The target was an SCP2 domain-containing protein from an unclassified Mycolicibacterium.

Target sequence, possibly a single domain of the protein: MPAFTEPGELRRYVGAVFEHALADDDLGPKLSGLGIVLRMVTTDPDDQLTVDLTNKVVGTEDTTPNTTMHLSSETANGFWQGKVNIQAAMARRKVKVDGKLAPLMGLLPAARQLFPVYVDVLRGEGRTDLIVD

Starting nanobody (VHH), numbered sequentially along the chain: QVQLVESGGGLVQPGGSLRLSCAASGSISKFLRVGWYRQAPGEQRESVASMLSTGFTNYADSVKGRFTISRDNAKNTVALQMNSLKPEDTAVYYCHAKRFKSGSLFDYWGQGTQVTVSS

All structures and binding effects here are model predictions, not experimental findings.

## Mutant 1: L32I/L52V

The predicted effect of L32I/L52V on binding was unfavorable. In CDR1, I32 rested on the target's H20, V117 and D120, just as leucine had. In CDR2, L52 had reached the target's V121, G124 and E125, whereas the shorter valine kept only G124. That lost reach was the likelier cause, though the swaps were not tested separately. The starting design remained the incumbent.

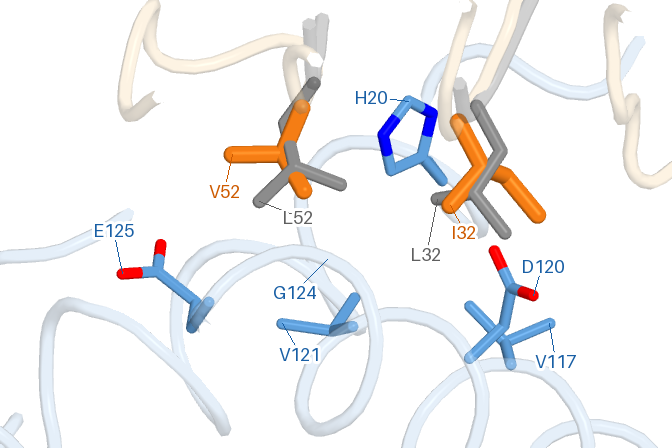
L32I/L52V near the target's H20, V117, D120, V121, G124 and E125, with old side chains gray, new ones orange and target residues blue. Here and below, any dashes link polar atoms that lie close in one sampled model; a bond that most other predictions lack is treated as absent in the text.

## Mutant 2: N58R

The N58R variant was predicted to be a worse binder than the incumbent. N58, in CDR2, had only grazed the target's R123, G124 and G126. Arginine lay against the target's E125 and hydrogen-bonded to its backbone, but its neighbors shifted: the binder's F56 left E125 for R12, L52 lost G124, and F100 lost D24. The new bond apparently did not pay for the rearrangement.

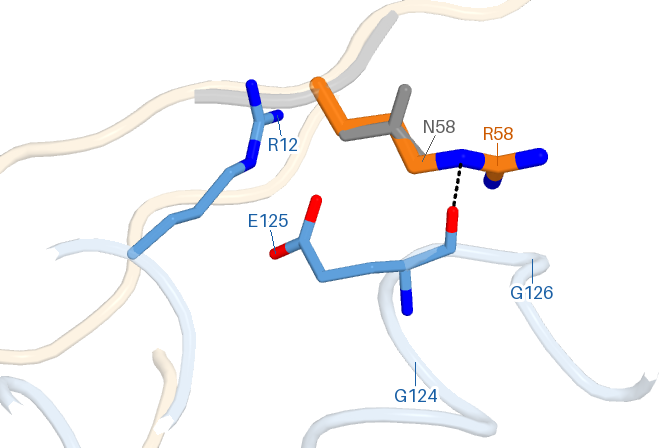
N58R with the target's R12, G124, E125 and G126, the old binder overlaid on the new pose.

## Mutant 3: S102P

The modelled effect of S102P on binding was detrimental. S102, in CDR3, had made a backbone hydrogen bond to the target's D24. Proline replaced it with packing against the target's D24, L27 and Q113, and the binder's G103 gained a backbone bond to Q113. Proline has no amide hydrogen to donate and restricts a loop's shape, either of which may have outweighed the added contact.

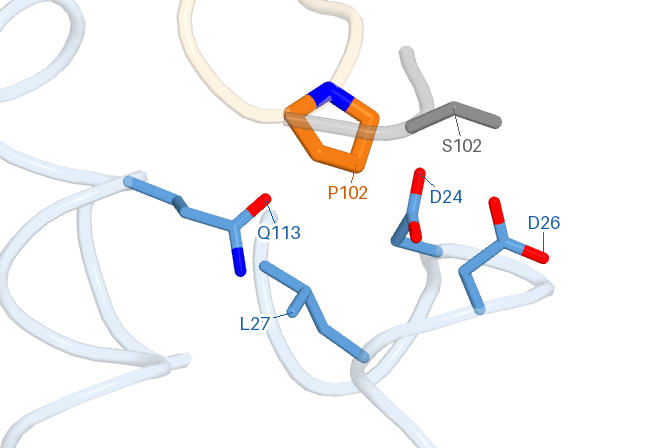
S102P beside the target's D24, D26, L27 and Q113.

## Mutant 4: L32F

For L32F, predicted binding was down. Phenylalanine kept leucine's contacts with the target's H20, V117 and D120, added V121, and made a backbone hydrogen bond to H20. CDR2 shifted as well, with the binder's L52 losing the target's G124. The contacts did not clearly explain the loss, though the ring may have been too bulky to sit comfortably against these helices.

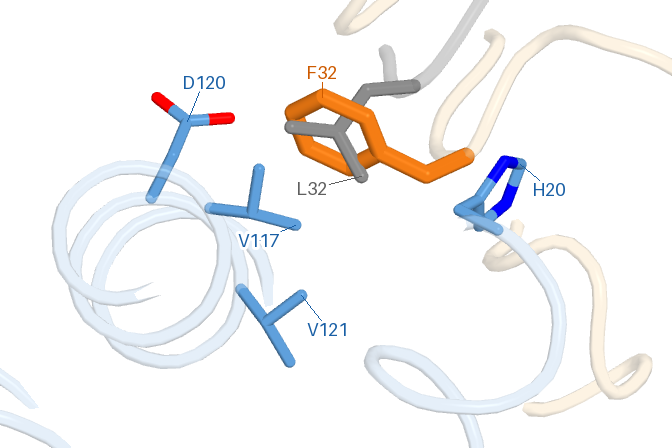
L32F among the target's H20, V117, D120 and V121.

## Mutant 5: S53N/F56N/N58R

The S53N/F56N/N58R combination was predicted to boost affinity for the target, and it became the incumbent. All three swaps were in CDR2. S53 had hydrogen-bonded to the target's H20, while N53 sat on A16 and bonded to its backbone. F56 had lain on the target's E125, while N56 leaned on R12. R58 now covered E125 and bonded to the backbone of both G124 and E125, where exposed carbonyls near a helix end would suit arginine.

Elsewhere, the binder's K30 gained hydrogen bonds to the target's H20 and A23, and L32 reached V121, while F100 and S102 let go of D24. Since N58R alone had been unfavorable, the gain seemed to need one or both asparagines, perhaps because they let the loop settle around the arginine.

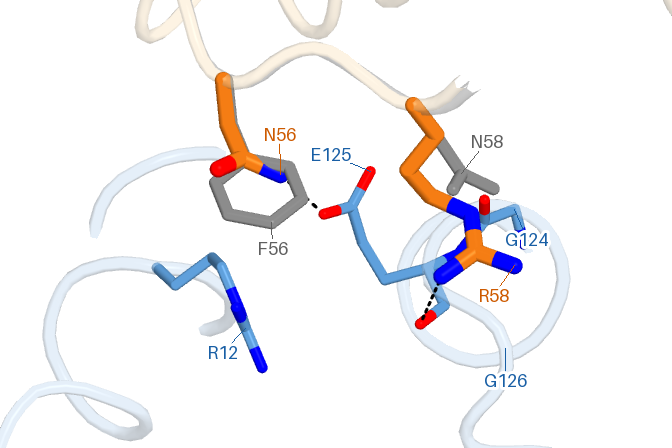
N58R and F56N with the target's R12, G124, E125 and G126, the old binder overlaid on the new pose.

## Mutant 6: S102R/G103N/F106S

Introducing S102R/G103N/F106S left predicted affinity about the same, and the incumbent stayed. None of these CDR3 residues had a stable contact in the incumbent, and afterward only N103 brushed the target, at Q113. A few contacts shifted elsewhere, but this stretch seemed to tolerate very different side chains, probably because it now did little at the interface.

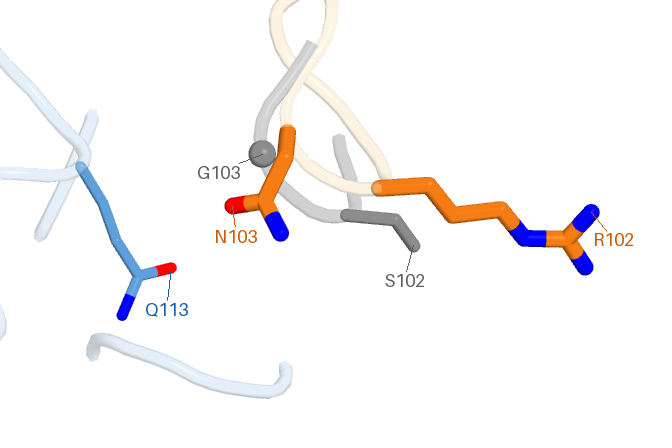
G103N and S102R, with the target's Q113.

## Mutant 7: L52W/F100M

The predicted effect of L52W/F100M was strongly unfavorable. L52 had fitted against the target's A16, V121 and E125. Tryptophan lay instead on D120, R123 and G124, hydrogen-bonding to D120. In CDR3, F100 had covered the target's H20, Q113 and V117, with a backbone bond to H20. Methionine lost that bond and lay against H20, L27 and L114.

The binder's K30 also lost its bond to H20, and N53 its bond to A16. The disruption thus spanned all three loops, and could not be pinned on either swap alone.

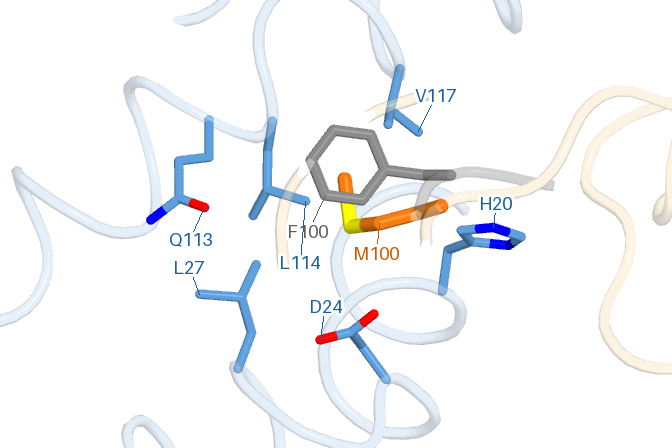
F100M with the target's H20, D24, L27, Q113, L114 and V117.

## Mutant 8: F31M

The F31M variant was a worse predicted binder than the incumbent. Both side chains at this CDR1 position made only glancing contact with the target's H20, so the contacts offered no explanation. The ring may have helped support the loop between the binder's K30 and L32.

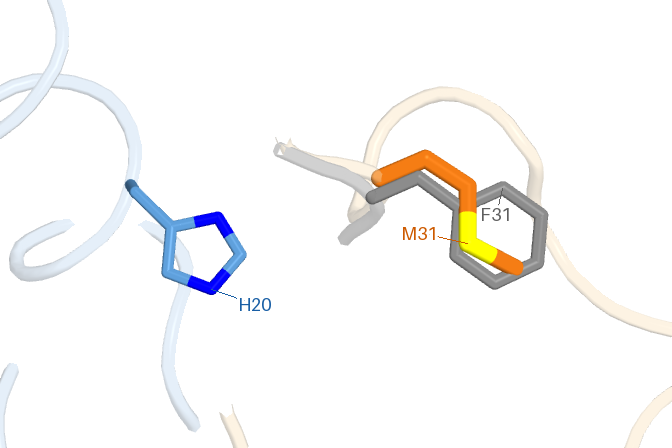
F31M next to the target's H20.

## Mutant 9: I28V

The computed effect of I28V on binding was roughly neutral, and it was not kept. Neither residue held a lasting contact with the target from this CDR1 position. The binder's L32 slipped off the target's D120, but trimming a methyl group away from the interface seemed to matter little.

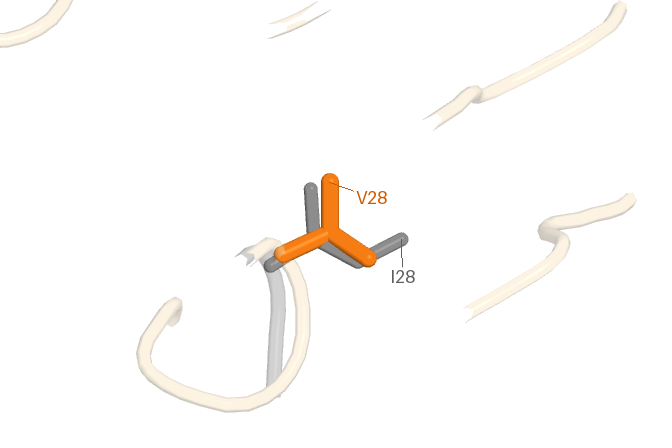
I28V, with no target residue close enough to be drawn.

## Mutant 10: L32I/L52Y/F100D

For L32I/L52Y/F100D, predicted binding was sharply down. The mutant could not be placed reliably on the target, so there were no new contacts to read. The binder's L32, L52 and F100 had together covered the target's A16, H20, V117 and V121. Putting an aspartate on that largely nonpolar surface, near the target's acidic D120, was a plausible problem, but the other swaps could have contributed.

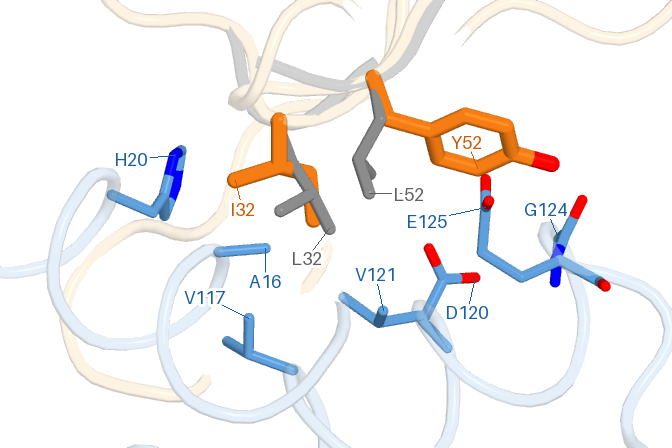
L52Y and L32I, overlaid on the earlier design's pose, with the target's A16, H20, V117, D120, V121, G124 and E125.

## Mutant 11: S29V/L32Y/L105V

The S29V/L32Y/L105V combination was predicted to compromise affinity. V29 in CDR1 merely skimmed the target's A23, as serine had. Y32 kept leucine's packing and gained a hydrogen bond to the target's D120, but lost the backbone bond to H20. In CDR3, shortening L105 to valine kept the target's P116 and gave up D120. The result agreed with L32F in suggesting that a ring did not suit position 32, although that swap was not isolated here.

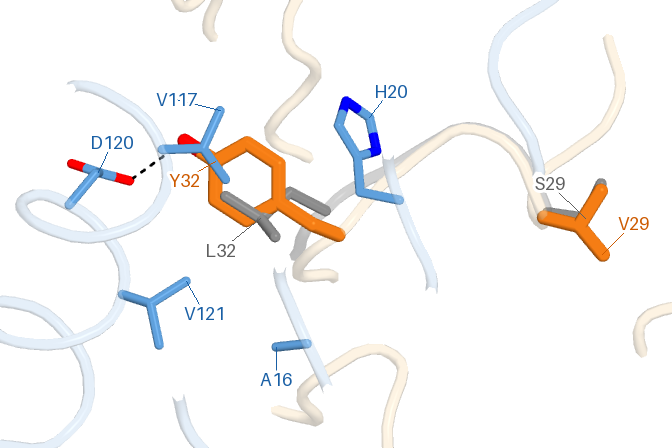
L32Y and S29V with the target's A16, H20, V117, D120 and V121.

## Mutant 12: L105Y

Introducing L105Y left modelled affinity essentially unchanged, so the incumbent stayed. Leucine had rested on the target's P116 and D120. Tyrosine stayed on D120 and hydrogen-bonded to the backbone of P116 and V117. Meanwhile, the binder's K30 lost its bonds to the target's H20 and A23, and L32 lost D120. Gains in CDR3 may have been cancelled by losses in CDR1.

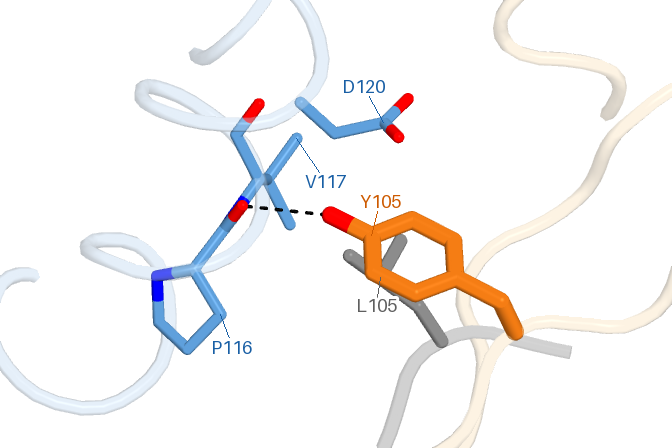
L105Y against the target's P116, V117 and D120.

## Mutant 13: K30Y/R33N/R99T

The predicted effect of K30Y/R33N/R99T was severely unfavorable, and no trustworthy binding arrangement emerged. In CDR1, K30 had formed a salt bridge with the target's D25 alongside its hydrogen bonds, and R33 had paired with the target's D120. R99, in CDR3, had only been on the fringe of the target's H20 and D25. Every swap removed a positive charge facing an acidic surface, which likely explained the collapse, though their individual shares were unknown.

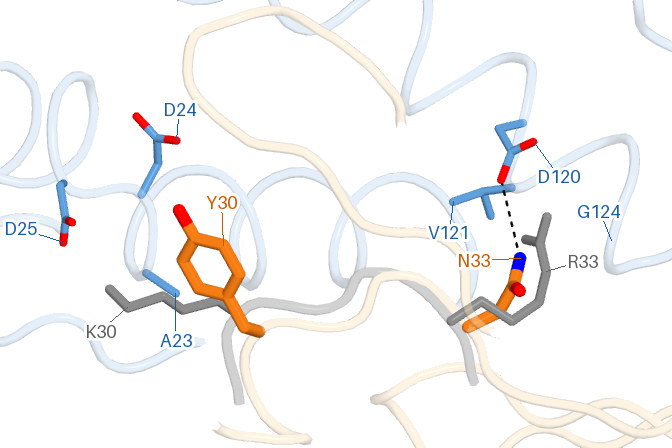
K30Y and R33N with the target's A23, D24, D25, D120, V121 and G124.

## Mutant 14: S29R/K98R

The S29R/K98R variant was predicted to bind better than the incumbent, and replaced it. R29 was as marginal to the target's A23 as serine had been. In CDR3, R98 kept lysine's packing and salt bridge with the target's D120. A few contacts elsewhere were lost, so the contacts did not account for the gain. Extra positive charge near the target's D24 to D26, or a better fit of arginine to D120, could have helped, but neither swap was tested alone.

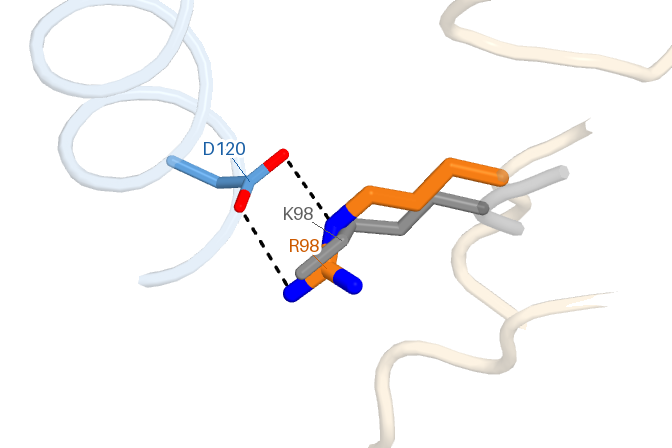
K98R beside the target's D120.

## Mutant 15: L52R

The modelled effect of L52R on binding was highly detrimental, leaving no dependable pose. Leucine had been nestled among the target's R12, A16, V121 and E125. Arginine presumably brought a long, charged side chain into a spot suited to a compact nonpolar one, with the target's R12 close enough to repel it. Positive charge evidently did not help everywhere on this surface.

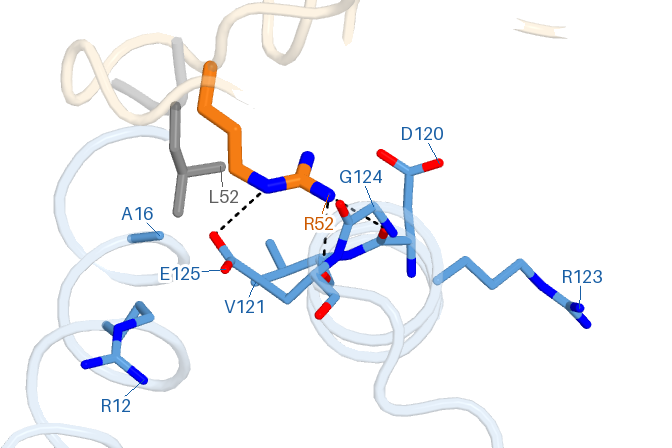
L52R with the target's R12, A16, D120, V121, R123, G124 and E125.

## Mutant 16: L32I/L52M/F100V

For L32I/L52M/F100V, expected binding was far down, even though all three positions stayed hydrophobic. I32 lost the target's V117, and M52 kept only V121 of leucine's partners. V100 preserved phenylalanine's contacts with the target's H20 and V117, though with a much smaller side chain. A new hydrogen bond from the binder's N56 to the target's E125 did not compensate. Shape appeared to matter here as well as hydrophobicity.

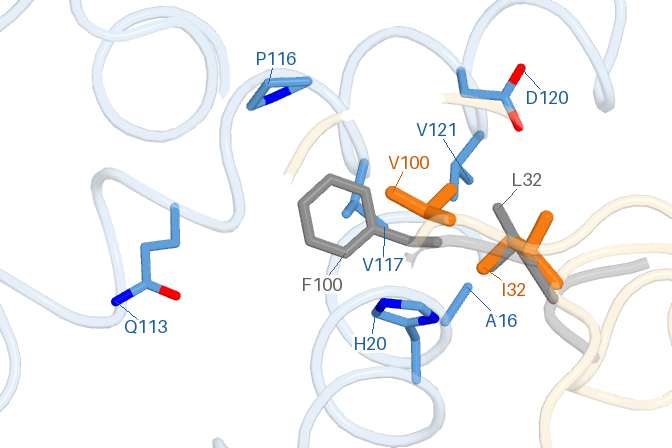
L32I and F100V with the target's A16, H20, Q113, P116, V117, D120 and V121.

## Mutant 17: D107E

The D107E swap was predicted to boost affinity, and it was kept. Neither acid made a persistent target contact from this CDR3 position. The binder's L32 and F100 gained packing on the target's D120, and R99 settled against H20, while R98 and L105 stopped packing on D120. Any benefit was probably indirect, through a small change in how CDR3 sat.

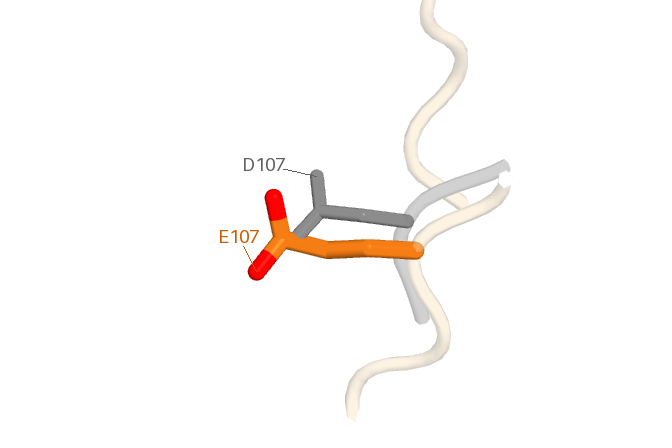
D107E, with no target residue near enough to be shown.

## The final design and what the target wants

The best design carried S29R/S53N/F56N/N58R/K98R/D107E and was predicted to bind far better than the start, with a confidently modelled interface.

Final sequence: QVQLVESGGGLVQPGGSLRLSCAASGSIRKFLRVGWYRQAPGEQRESVASMLNTGNTRYADSVKGRFTISRDNAKNTVALQMNSLKPEDTAVYYCHARRFKSGSLFEYWGQGTQVTVSS

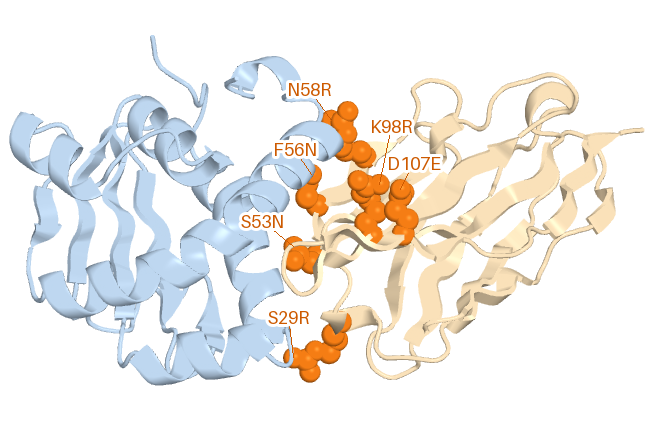
The whole final complex, with the target pale blue, the binder pale orange and side chains that differ from the start as orange spheres.

The predictions favored a closely fitted hydrophobic core on the target's A16, H20, V117 and V121, supplied by the binder's L32, L52 and F100. Every mutant that changed any of these fared worse, although only L32F and L52R were tested alone.

Around that core, they favored basic side chains aimed at the target's acids: in the final model, K30 paired with D25, R33 with E125, and R98 with D120. In CDR2, they favored N53, N56 and R58 as a set, with N53 bonding to the target's backbone at A16 and R58 at G124 and E125. R29 and E107 came with predicted gains but no clear contact of their own.

The predictions argued against a ring at the binder's position 32, arginine at 52, replacing F31 with methionine, and stripping the positive charges. Proline at 102 and N58R without its companion swaps were also disfavored in the starting design. Extra contacts alone were a poor guide, since a new hydrogen bond often came with losses in a neighboring loop.